Designing an antibody against a cytosolic protein from Borreliaceae

Our target is a cytosolic protein from the bacterial family Borreliaceae, or possibly one domain of it. The site is largely helical, a hydrophobic patch bordered by charged side chains, many of them lysines. Every structure and outcome here is a computer prediction, untested by experiment.

The target: MRQEKTSKMPFNKVVDRRLKVFWVIQKLQHNYFKNKKKYSLKNVVMMVNSILEKKGFKTVTKRTIQSDIKNFEEIGLLKTNFNPLGKNNGSFTYYIINKTLEKIANKAISKTYFIQKKKT

The starting binder, an antibody Fv: VH: EVKLEESGGGLVQPGGSMKLSCVASGFKVKVYAMNWVRQSPEKGLDWVAEINSIFLAGVTHYAESVKGRFTISRDDSKNSVYLQMNNLRPEDTGIYYCTPDDDALDYWGQGTLVTVSA VL: DVVMTQTPLSLPVSLGDQASISCRSSQSLVDSNGNTYLHWFLQKPGQSPKLLIYKVSNRFSGVPERFSGSGSGTDFTLKISRVEAEDLGVYFCSQDLELPITFGGGTKLEIK

Predicted structure:
């Protein structure tokens, strides 16, 4: 139910979390391409949980965020590229974002993400 | 080629129930928010319901006029969207269209006519 | 809810004329990133609506260049530079910045 003075748009924490997961991936991927700053799933988890804590939400497990990413992969929104760095040198991960489908996520982020809406 | 085929409309008495179906081809319904929009001479075009992509956890939203009476759902294996309509009223009469949200409501089916009359 | 007001309700034209249709929203349709969620649809006689222009001025696939959209904030215009017989029908504006998605009442483009 929406009223004139107060938005009653229901908050959905799964939707909100998935928007944050994808947004974090966009930022990490941008920094990777621009500044060659490698990242991992651990960085995604830490950044998402930092944002959740700042907004007063409980943190979530790595498995929860992996499930979100798997759903993104299922629809083709992104895919994981795993890059071994040679024996005993570890590896790094980056995500390839589907530019055609990215607009779906950007539209949802733009319409719903509270911080950006406040500035307009 | 994108195609949407709505079906399941017909004549029903007030208080009755009806289930509409929409079969899509040329795209996967789980990728886009899917919508039902109805059209009548009295009210024009009138948005009814949305079921979002799996990216947004399939969250549903409803127009206030149908909330509690209508349920939108999706079957990804059949690439289909449904609208269960209960406790139907004469004002629910109209042509019901199924449409994906990409740029806007990008493609519309031919529609299925629902008539609610005593 | 966002109210969409279209004028005129009926627009009689001769073939080859320019036509102009107005749409006004009760509130801004601009999101936090500057996107404007105003769209235009055409419903030809006996057919379902078809997307014509999205986000004010972007022509959907297959839409002729004689169709153009403009406007900002709450005030929008659809123009047809030279009306052809296949352009006749009812034009609707809509917004989908927020739910419920809302539509204008329609403008019927018809021959004088």
């Amino acid at each position: 139910m929406r009223q004139e003075k107060t938005s009653k748009m229901p908050f959905n924490k799964v939707v909100d979390r998935r928007l944050k997961v994808f947004w974090v991936i966009q930022k990490l991927q941008h920094n990777y391409f621009k500044n060659k700053k490698k990242y991992s799933l651990k960085n995604v988890v830490m950044m998402v949980n930092s944002i959740l804590e700042k907004k007063g939400f409980k943190t979530v497990t790595k498995r929860t965020i992996q499930s979100d990413i798997k759903n993104f992969e299922e629809i083709g929104l992104l895919k994981t590229n795993f890059n071994p760095l040679g024996k005993n040198n570890g590896s790094f991960t980056y995500y390839i974002i589907n530019k055609t489908l990215e607009k779906i996520a950007n539209k949802a982020i733009s319409k719903t993400y509270f911080i950006q809406k406040k500035k307009t | 080629e994108v195609k949407l085929e709505e079906s399941g409309g017909g004549l029903v008495q007030p208080g009755g129930s009806m289930k509409l179906s929409c079969v899509a081809s040329g795209f996967k319904v789980k990728v886009y928010a899917m919508n039902w929009v109805r059209q009548s001479p009295e009210k024009g075009l009138d948005w009814v319901a949305e079921i979002n992509s799996i990216f947004l956890a399939g969250v549903t939203h409803y127009a206030e006029s149908v909330k509690g009476r209508f349920t939108i759902s999706r079957d990804d294996s059949k690439n289909s969207v449904y609208l269960q309509m209960n406790n139907l009223r004469p004002e629910d009469t109209g042509i019901y269209y199924c449409t994906p949200d990409d740029d806007a409501l990008d493609y519309w089916g031919q529609g299925t006519l629902v008539t609610v009359s005593a | 809810d966002v109210v969409m007001t279209q004028t005129p309700l009926s627009l009689p034209v001769s073939l080859g004329d320019q036509a102009s249709i107005s749409c006004r929203s009760s509130q801004s349709l601009v999101d936090s990133n500057g996107n404007t969620y105003l769209h235009w649809f055409l419903q030809k006689p006996g057919q379902s609506p078809k997307l014509l222009i999205y986000k004010v001025s972007n022509r959907f696939s297959g839409v002729p260049e004689r169709f153009s959209g403009s406007g900002s904030g709450t005030d929008f215009t659809l123009k047809i530079s030279r009306v052809e017989a296949e352009d006749l029908g009812v034009y609707f504006c809509s917004q989908d910045l927020e739910l419920p998605i809302t539509f204008g009442g329609g403008t019927k483009l018809e021959i004088k």

Residues are numbered sequentially along each chain. H: marks the heavy chain, L: the light chain, and target residues have no prefix. At the outset, heavy-chain loops cover the patch, with H:F55 against L19, F22, F72, L77 and A105, while binder aspartates pair with K103, K107 and K111. Each round mutates the parent, meaning the best design so far, and is compared with it.

Round 1. We begin with H:D102Y in CDR-H3, where the aspartate forms a salt bridge with K103. If this mutation is made, predicted binding is likely to be better. The tyrosine only brushes I104 and K107, but neighboring H:D103 gains a backbone hydrogen bond to K107. Since H:D103 also pairs with K103, the lost charge may be redundant, and the loop may settle better without it. This becomes the parent.

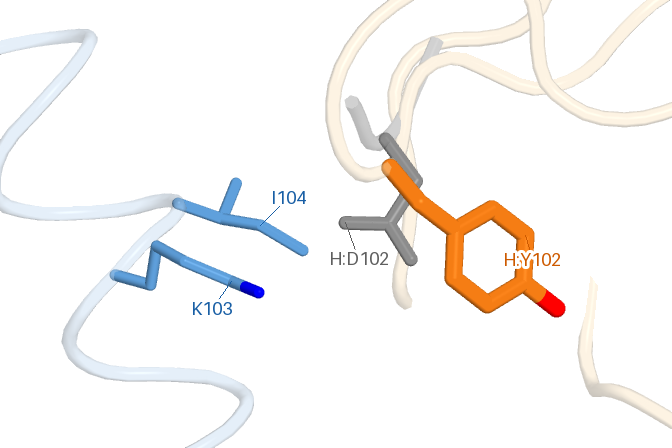
H:D102Y near K103 and I104, with the old side chain gray, the new one orange and target residues blue. Only one of the repeated predictions is pictured each time, with dashes for its possible hydrogen bonds; the text counts only contacts that most of the models share.

Round 2. Next is H:V31E in CDR-H1, where valine rests against I75 and L101. As long as this mutation is included, the binder is predicted to fall far short of the parent. The variant has no reliable placement on the target. Probably a longer, charged side chain costs too much to bury between two hydrophobic residues. We keep valine.

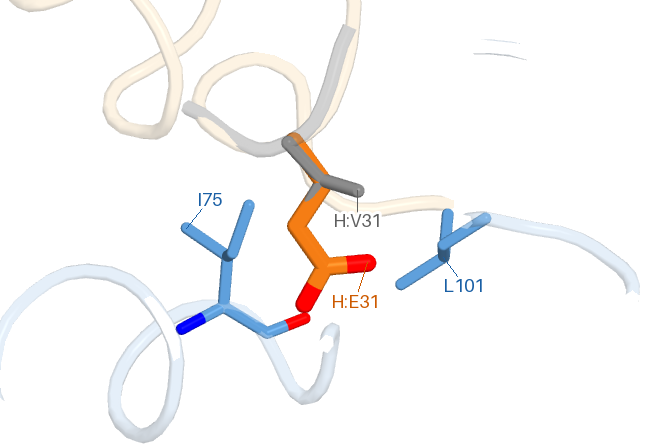
H:V31E laid onto the earlier design's pose, with I75 and L101.

Round 3. H:A57F replaces a CDR-H2 alanine that touches V14. The computed call: far worse. No dependable pose emerges, so we can only infer that a phenyl ring needs more room than this spot offers. Alanine stays.

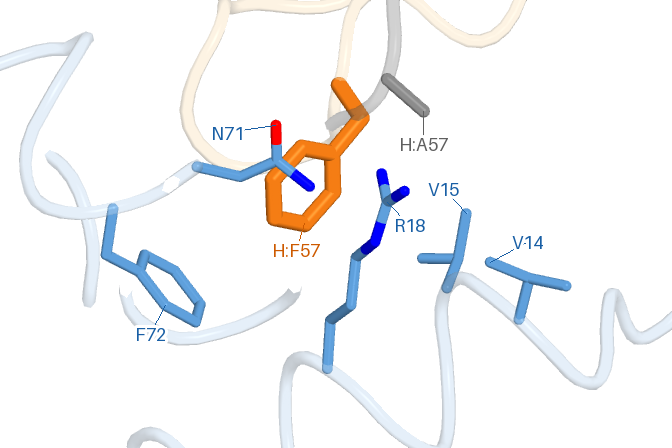
H:A57F with V14, V15, R18, N71 and F72.

Round 4. H:A57T puts a smaller substitute in place of that same alanine against V14. With threonine here, binding is expected to be much poorer. It contacts V15 and R18, and the binder shifts: H:K30 loses its salt bridge with E74, and H:V31 leaves I75 and L101. Both substitutions suggest a tight fit, where even one branch is too much. The parent stands.

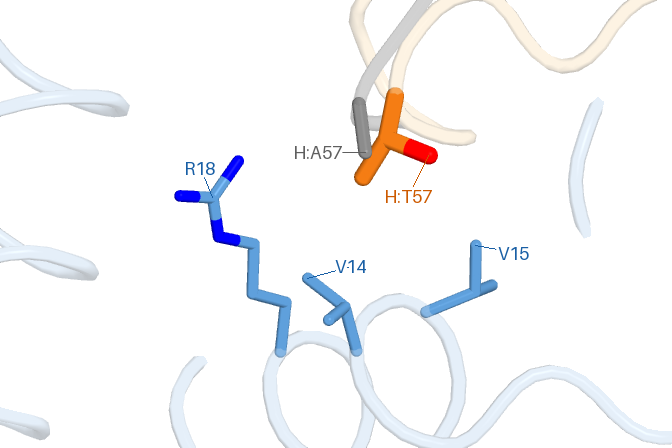
H:A57T with V14, V15 and R18.

Round 5. In CDR-L3 we have L:L97N, at a leucine that just grazes K111. With this mutation, the binder is predicted to underperform the parent badly, so we drop it. The asparagine makes only a glancing contact with K8. These contacts do not explain so large a loss.

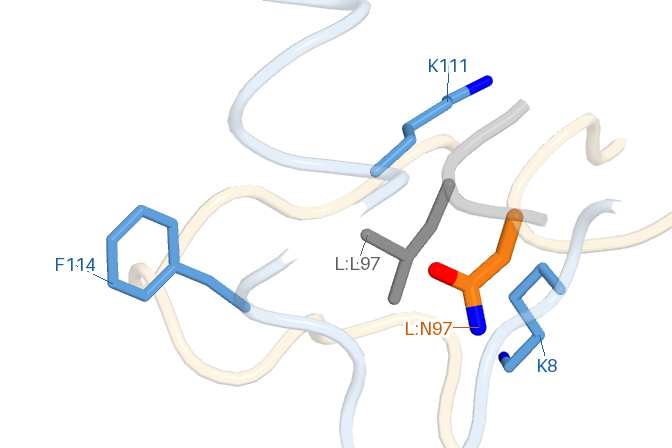
L:L97N with K8, K111 and F114.

Round 6. H:L56G removes a CDR-H2 side chain that lies against V15, L19 and A108. The predicted call: far worse. The binder finds no well-defined position. Glycine presumably leaves the hydrophobic surface uncovered and may also loosen the loop carrying H:F55. Leucine stays.

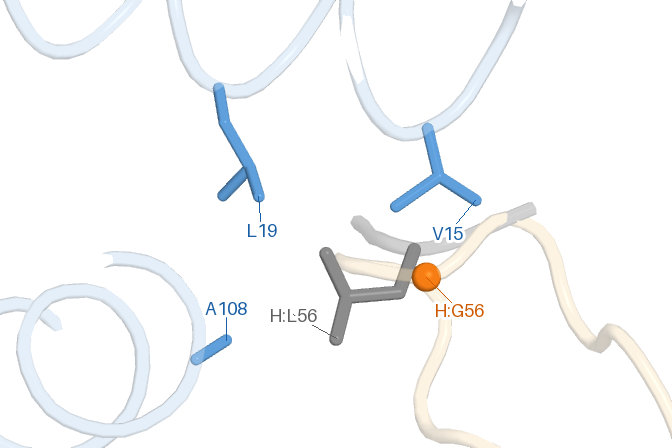
H:L56G with V15, L19 and A108.

Round 7. L:Y37R changes a CDR-L1 tyrosine that leans on K107 and K111. If we make it, modelled binding is likely to be poorer. The arginine still touches K111, but brings positive charge close to both K111 and K8. The pose moves, costing H:K30 its salt bridge and H:I54 its backbone hydrogen bond to R18. Repulsion is the likely cause, since tyrosine can lie along lysines without adding charge. We keep tyrosine.

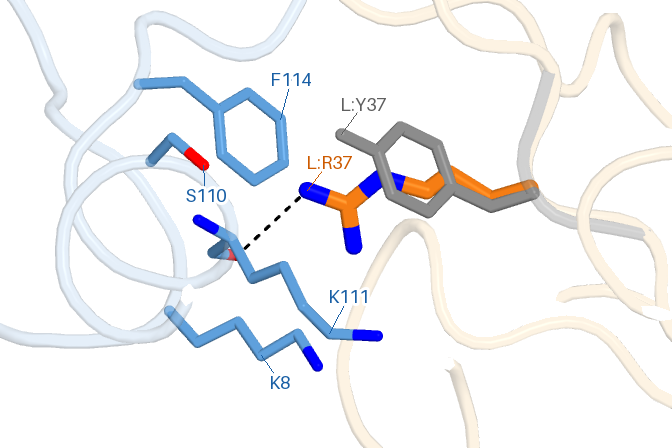
L:Y37R with K8, S110, K111 and F114, the old binder laid onto the new pose.

Round 8. H:I54A trims a CDR-H2 residue whose side chain meets I75 and whose backbone hydrogen-bonds to R18. With alanine in place, the binder is expected to track the parent closely. The backbone bond survives and H:F55 picks up I75, although the H:K30 salt bridge goes. The backbone may matter more here than the side chain. With no gain, the parent stands.

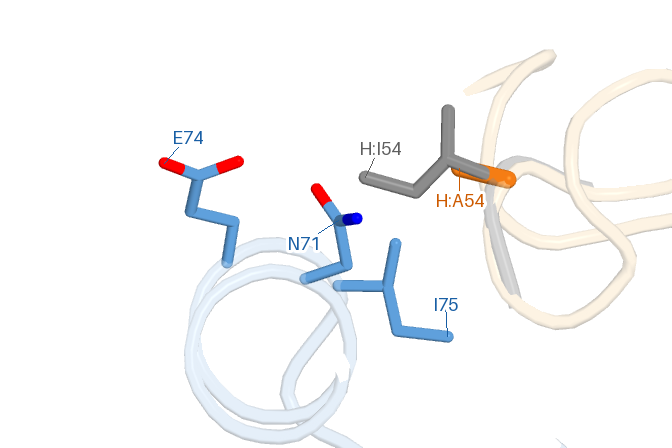
H:I54A with N71, E74 and I75.

Round 9. L:S32E alters a CDR-L1 serine in faint contact with S110 and F114. The computed call: far worse. There is no trustworthy pose to inspect. A long, charged side chain may fit poorly beside F114, however basic the wider surface is. We discard it.

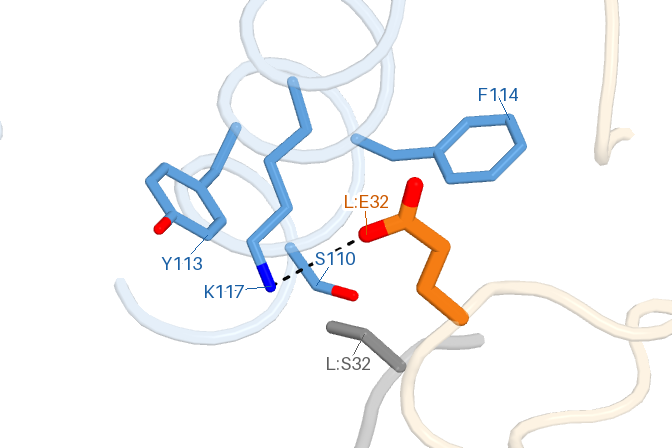
L:S32E with S110, Y113, F114 and K117.

Round 10. H:Y32G takes away a CDR-H1 ring that sits on L101 and I104. If it is made, predicted binding is likely to be much weaker. The variant cannot be placed with any certainty, plausibly because a broad hydrophobic contact is gone and the loop is more flexible. Tyrosine stays.

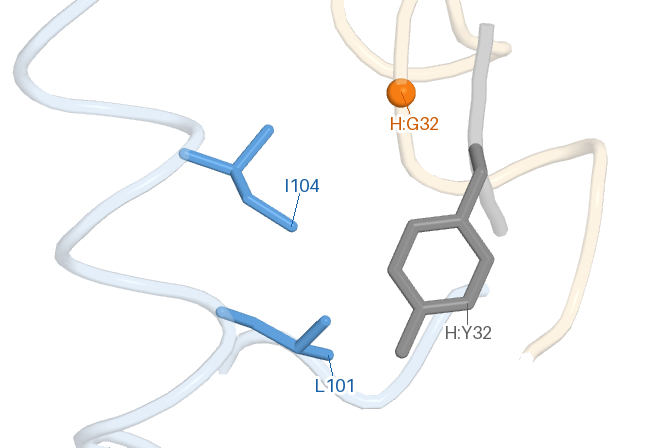
H:Y32G with L101 and I104.

Round 11. L:D96S changes a CDR-L3 aspartate that forms salt bridges with K107 and K111, plus a backbone hydrogen bond to K111. As long as serine is there, the binder is predicted to trail the parent by a wide margin. Serine holds no lasting target contact, the pose shifts, and H:F55 loses L19 and F22. The aspartate seems to help position the whole binder, and we keep it.

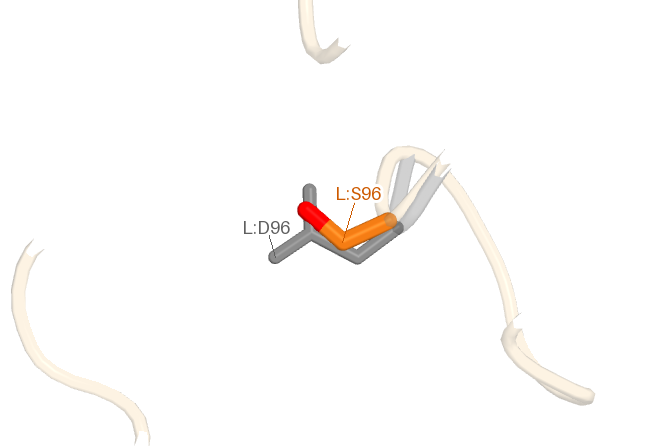
L:D96S, with the old binder laid onto the new pose and no target residue close enough to draw.

Round 12. H:V31T returns us to the valine against I75 and L101. The predicted call: better. Threonine keeps both contacts. Unlike glutamate, it is neutral and shaped like valine, which probably preserves the fit, though the contacts do not explain the gain. This is our new parent.

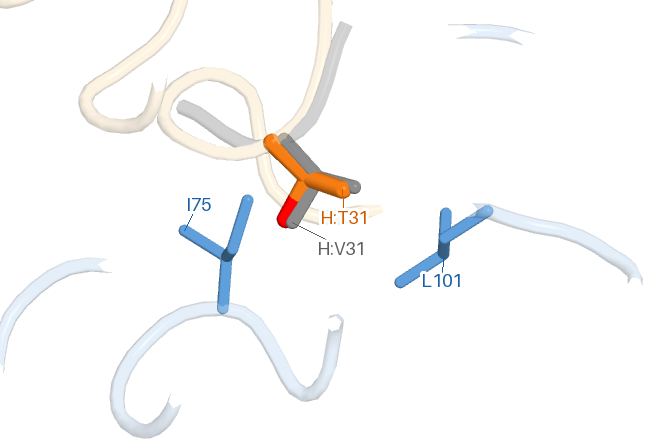
H:V31T with I75 and L101.

Round 13. H:L56R revisits the leucine, now resting on V15 and L19. If arginine goes in, binding is expected to be far poorer, and no credible pose appears. Together with glycine, this suggests that the spot needs hydrophobic bulk, which a long, charged side chain cannot replace. The parent is unchanged.

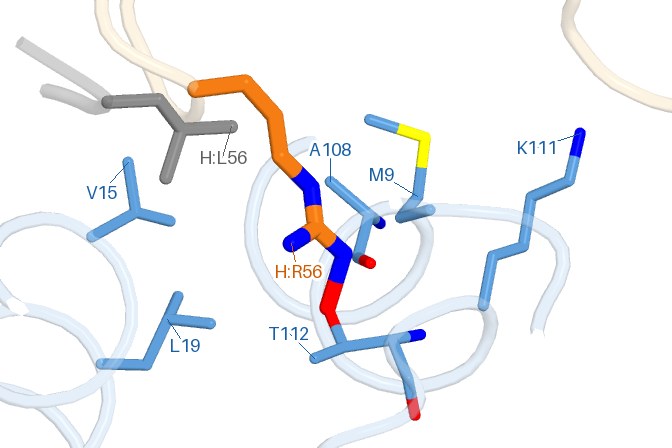
H:L56R with M9, V15, L19, A108, K111 and T112.

Round 14. L:S32P replaces the CDR-L1 serine, which now skims Y113 and F114. With proline included, the binder is predicted to outbind the parent. The ring nestles against E4, K111 and F114, and L:D31 gains contact with K111. L:N33 trades its earlier hydrogen bond to S110 for bonds to the backbone of S110 and Y113, while L:D96 loses its salt bridge with K111. Compact and uncharged where glutamate is neither, proline may hold the loop in a shape that suits the target. We carry it forward.

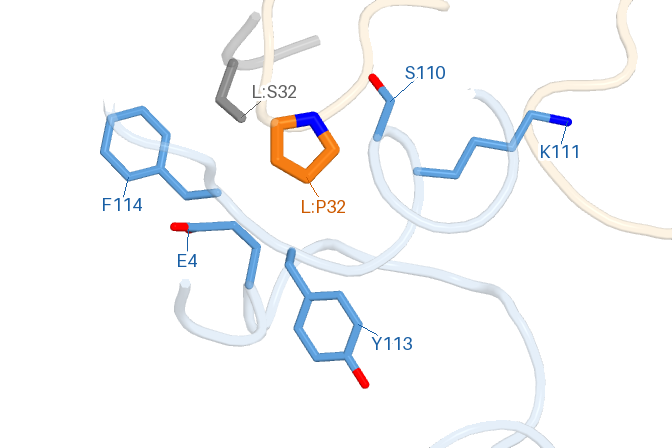
L:S32P with E4, S110, K111, Y113 and F114.

Round 15. Next door is L:N33R, where asparagine hydrogen-bonds to the backbone of S110, Y113 and I115 and rests against I115. The computed call: worse. Arginine only grazes N106 and I109, and H:D103 loses its backbone bond to K107. The short amide probably matches those backbone groups in a way that a long side chain cannot. Asparagine stays.

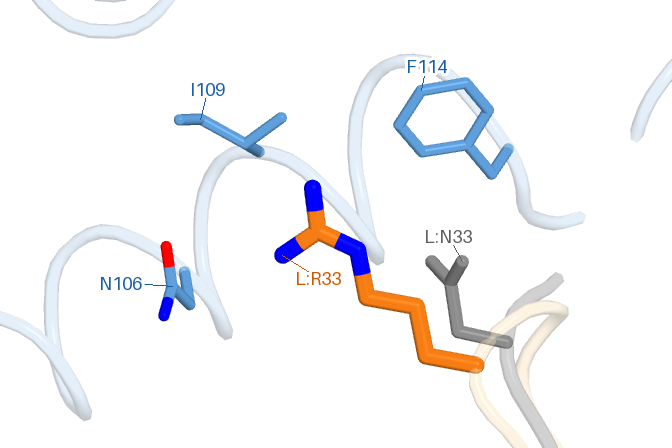
L:N33R with N106, I109 and F114, the old binder laid onto the new pose.

Round 16. L:N35Y swaps a CDR-L1 asparagine that hydrogen-bonds to S110. If it is made, predicted binding is likely to be comparable. Tyrosine touches S110 only lightly, but L:N33 gains a hydrogen bond to that serine and H:H61 meets P10, which may offset the loss. We keep the parent.

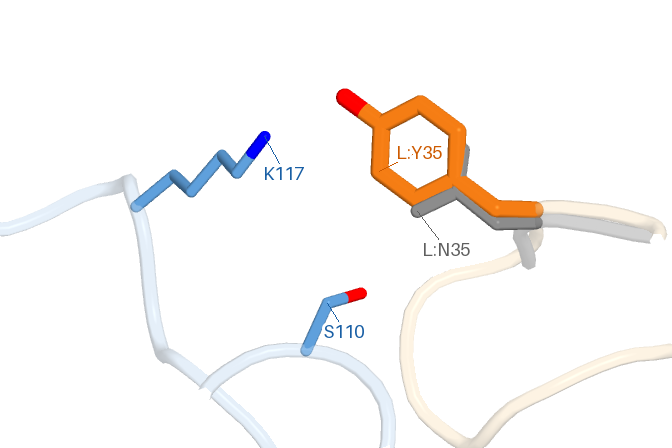
L:N35Y with S110 and K117.

The best design overall is the one from round 14, carrying H:D102Y, H:V31T and L:S32P. It is predicted to bind far better than the start, with a confidently modelled interface in which H:Y102 lies against T100, K103 and I104.

Its sequence: VH: EVKLEESGGGLVQPGGSMKLSCVASGFKVKTYAMNWVRQSPEKGLDWVAEINSIFLAGVTHYAESVKGRFTISRDDSKNSVYLQMNNLRPEDTGIYYCTPDYDALDYWGQGTLVTVSA VL: DVVMTQTPLSLPVSLGDQASISCRSSQSLVDPNGNTYLHWFLQKPGQSPKLLIYKVSNRFSGVPERFSGSGSGTDFTLKISRVEAEDLGVYFCSQDLELPITFGGGTKLEIK

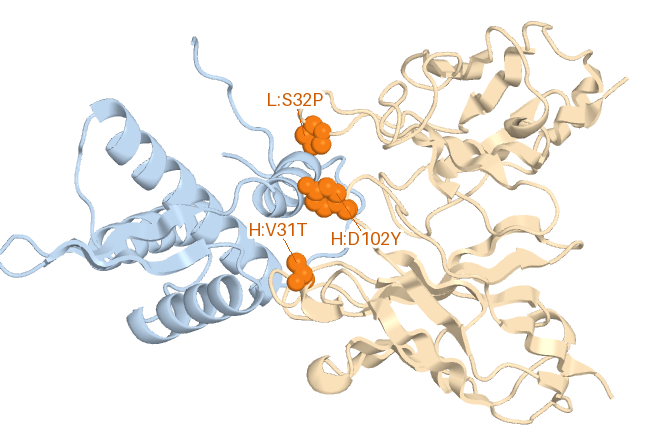
The whole final complex, with the target pale blue, the binder pale orange and side chains that differ from the start as orange spheres.

So what does this target want? On its hydrophobic patch, the predictions favor leucine at H:56 against V15 and L19, an aromatic ring at H:32 over L101 and I104, small neutral threonine at H:31, and tiny alanine at H:57. H:F55 sits at the center of that patch, although no round tests it. Along the lysines, they favor aspartate at L:96, tyrosine at H:102 and L:37, and, for unclear reasons, leucine at L:97. Near S110 through I115, they favor proline at L:32 followed by asparagine at L:33 to bond with the backbone. H:54 and L:35 each tolerate the one substitution tried.

The predictions argue against charge at H:31, H:56 and L:32, arginine at L:33 and L:37, added bulk at H:57, and glycine in place of the large side chains that cover the patch.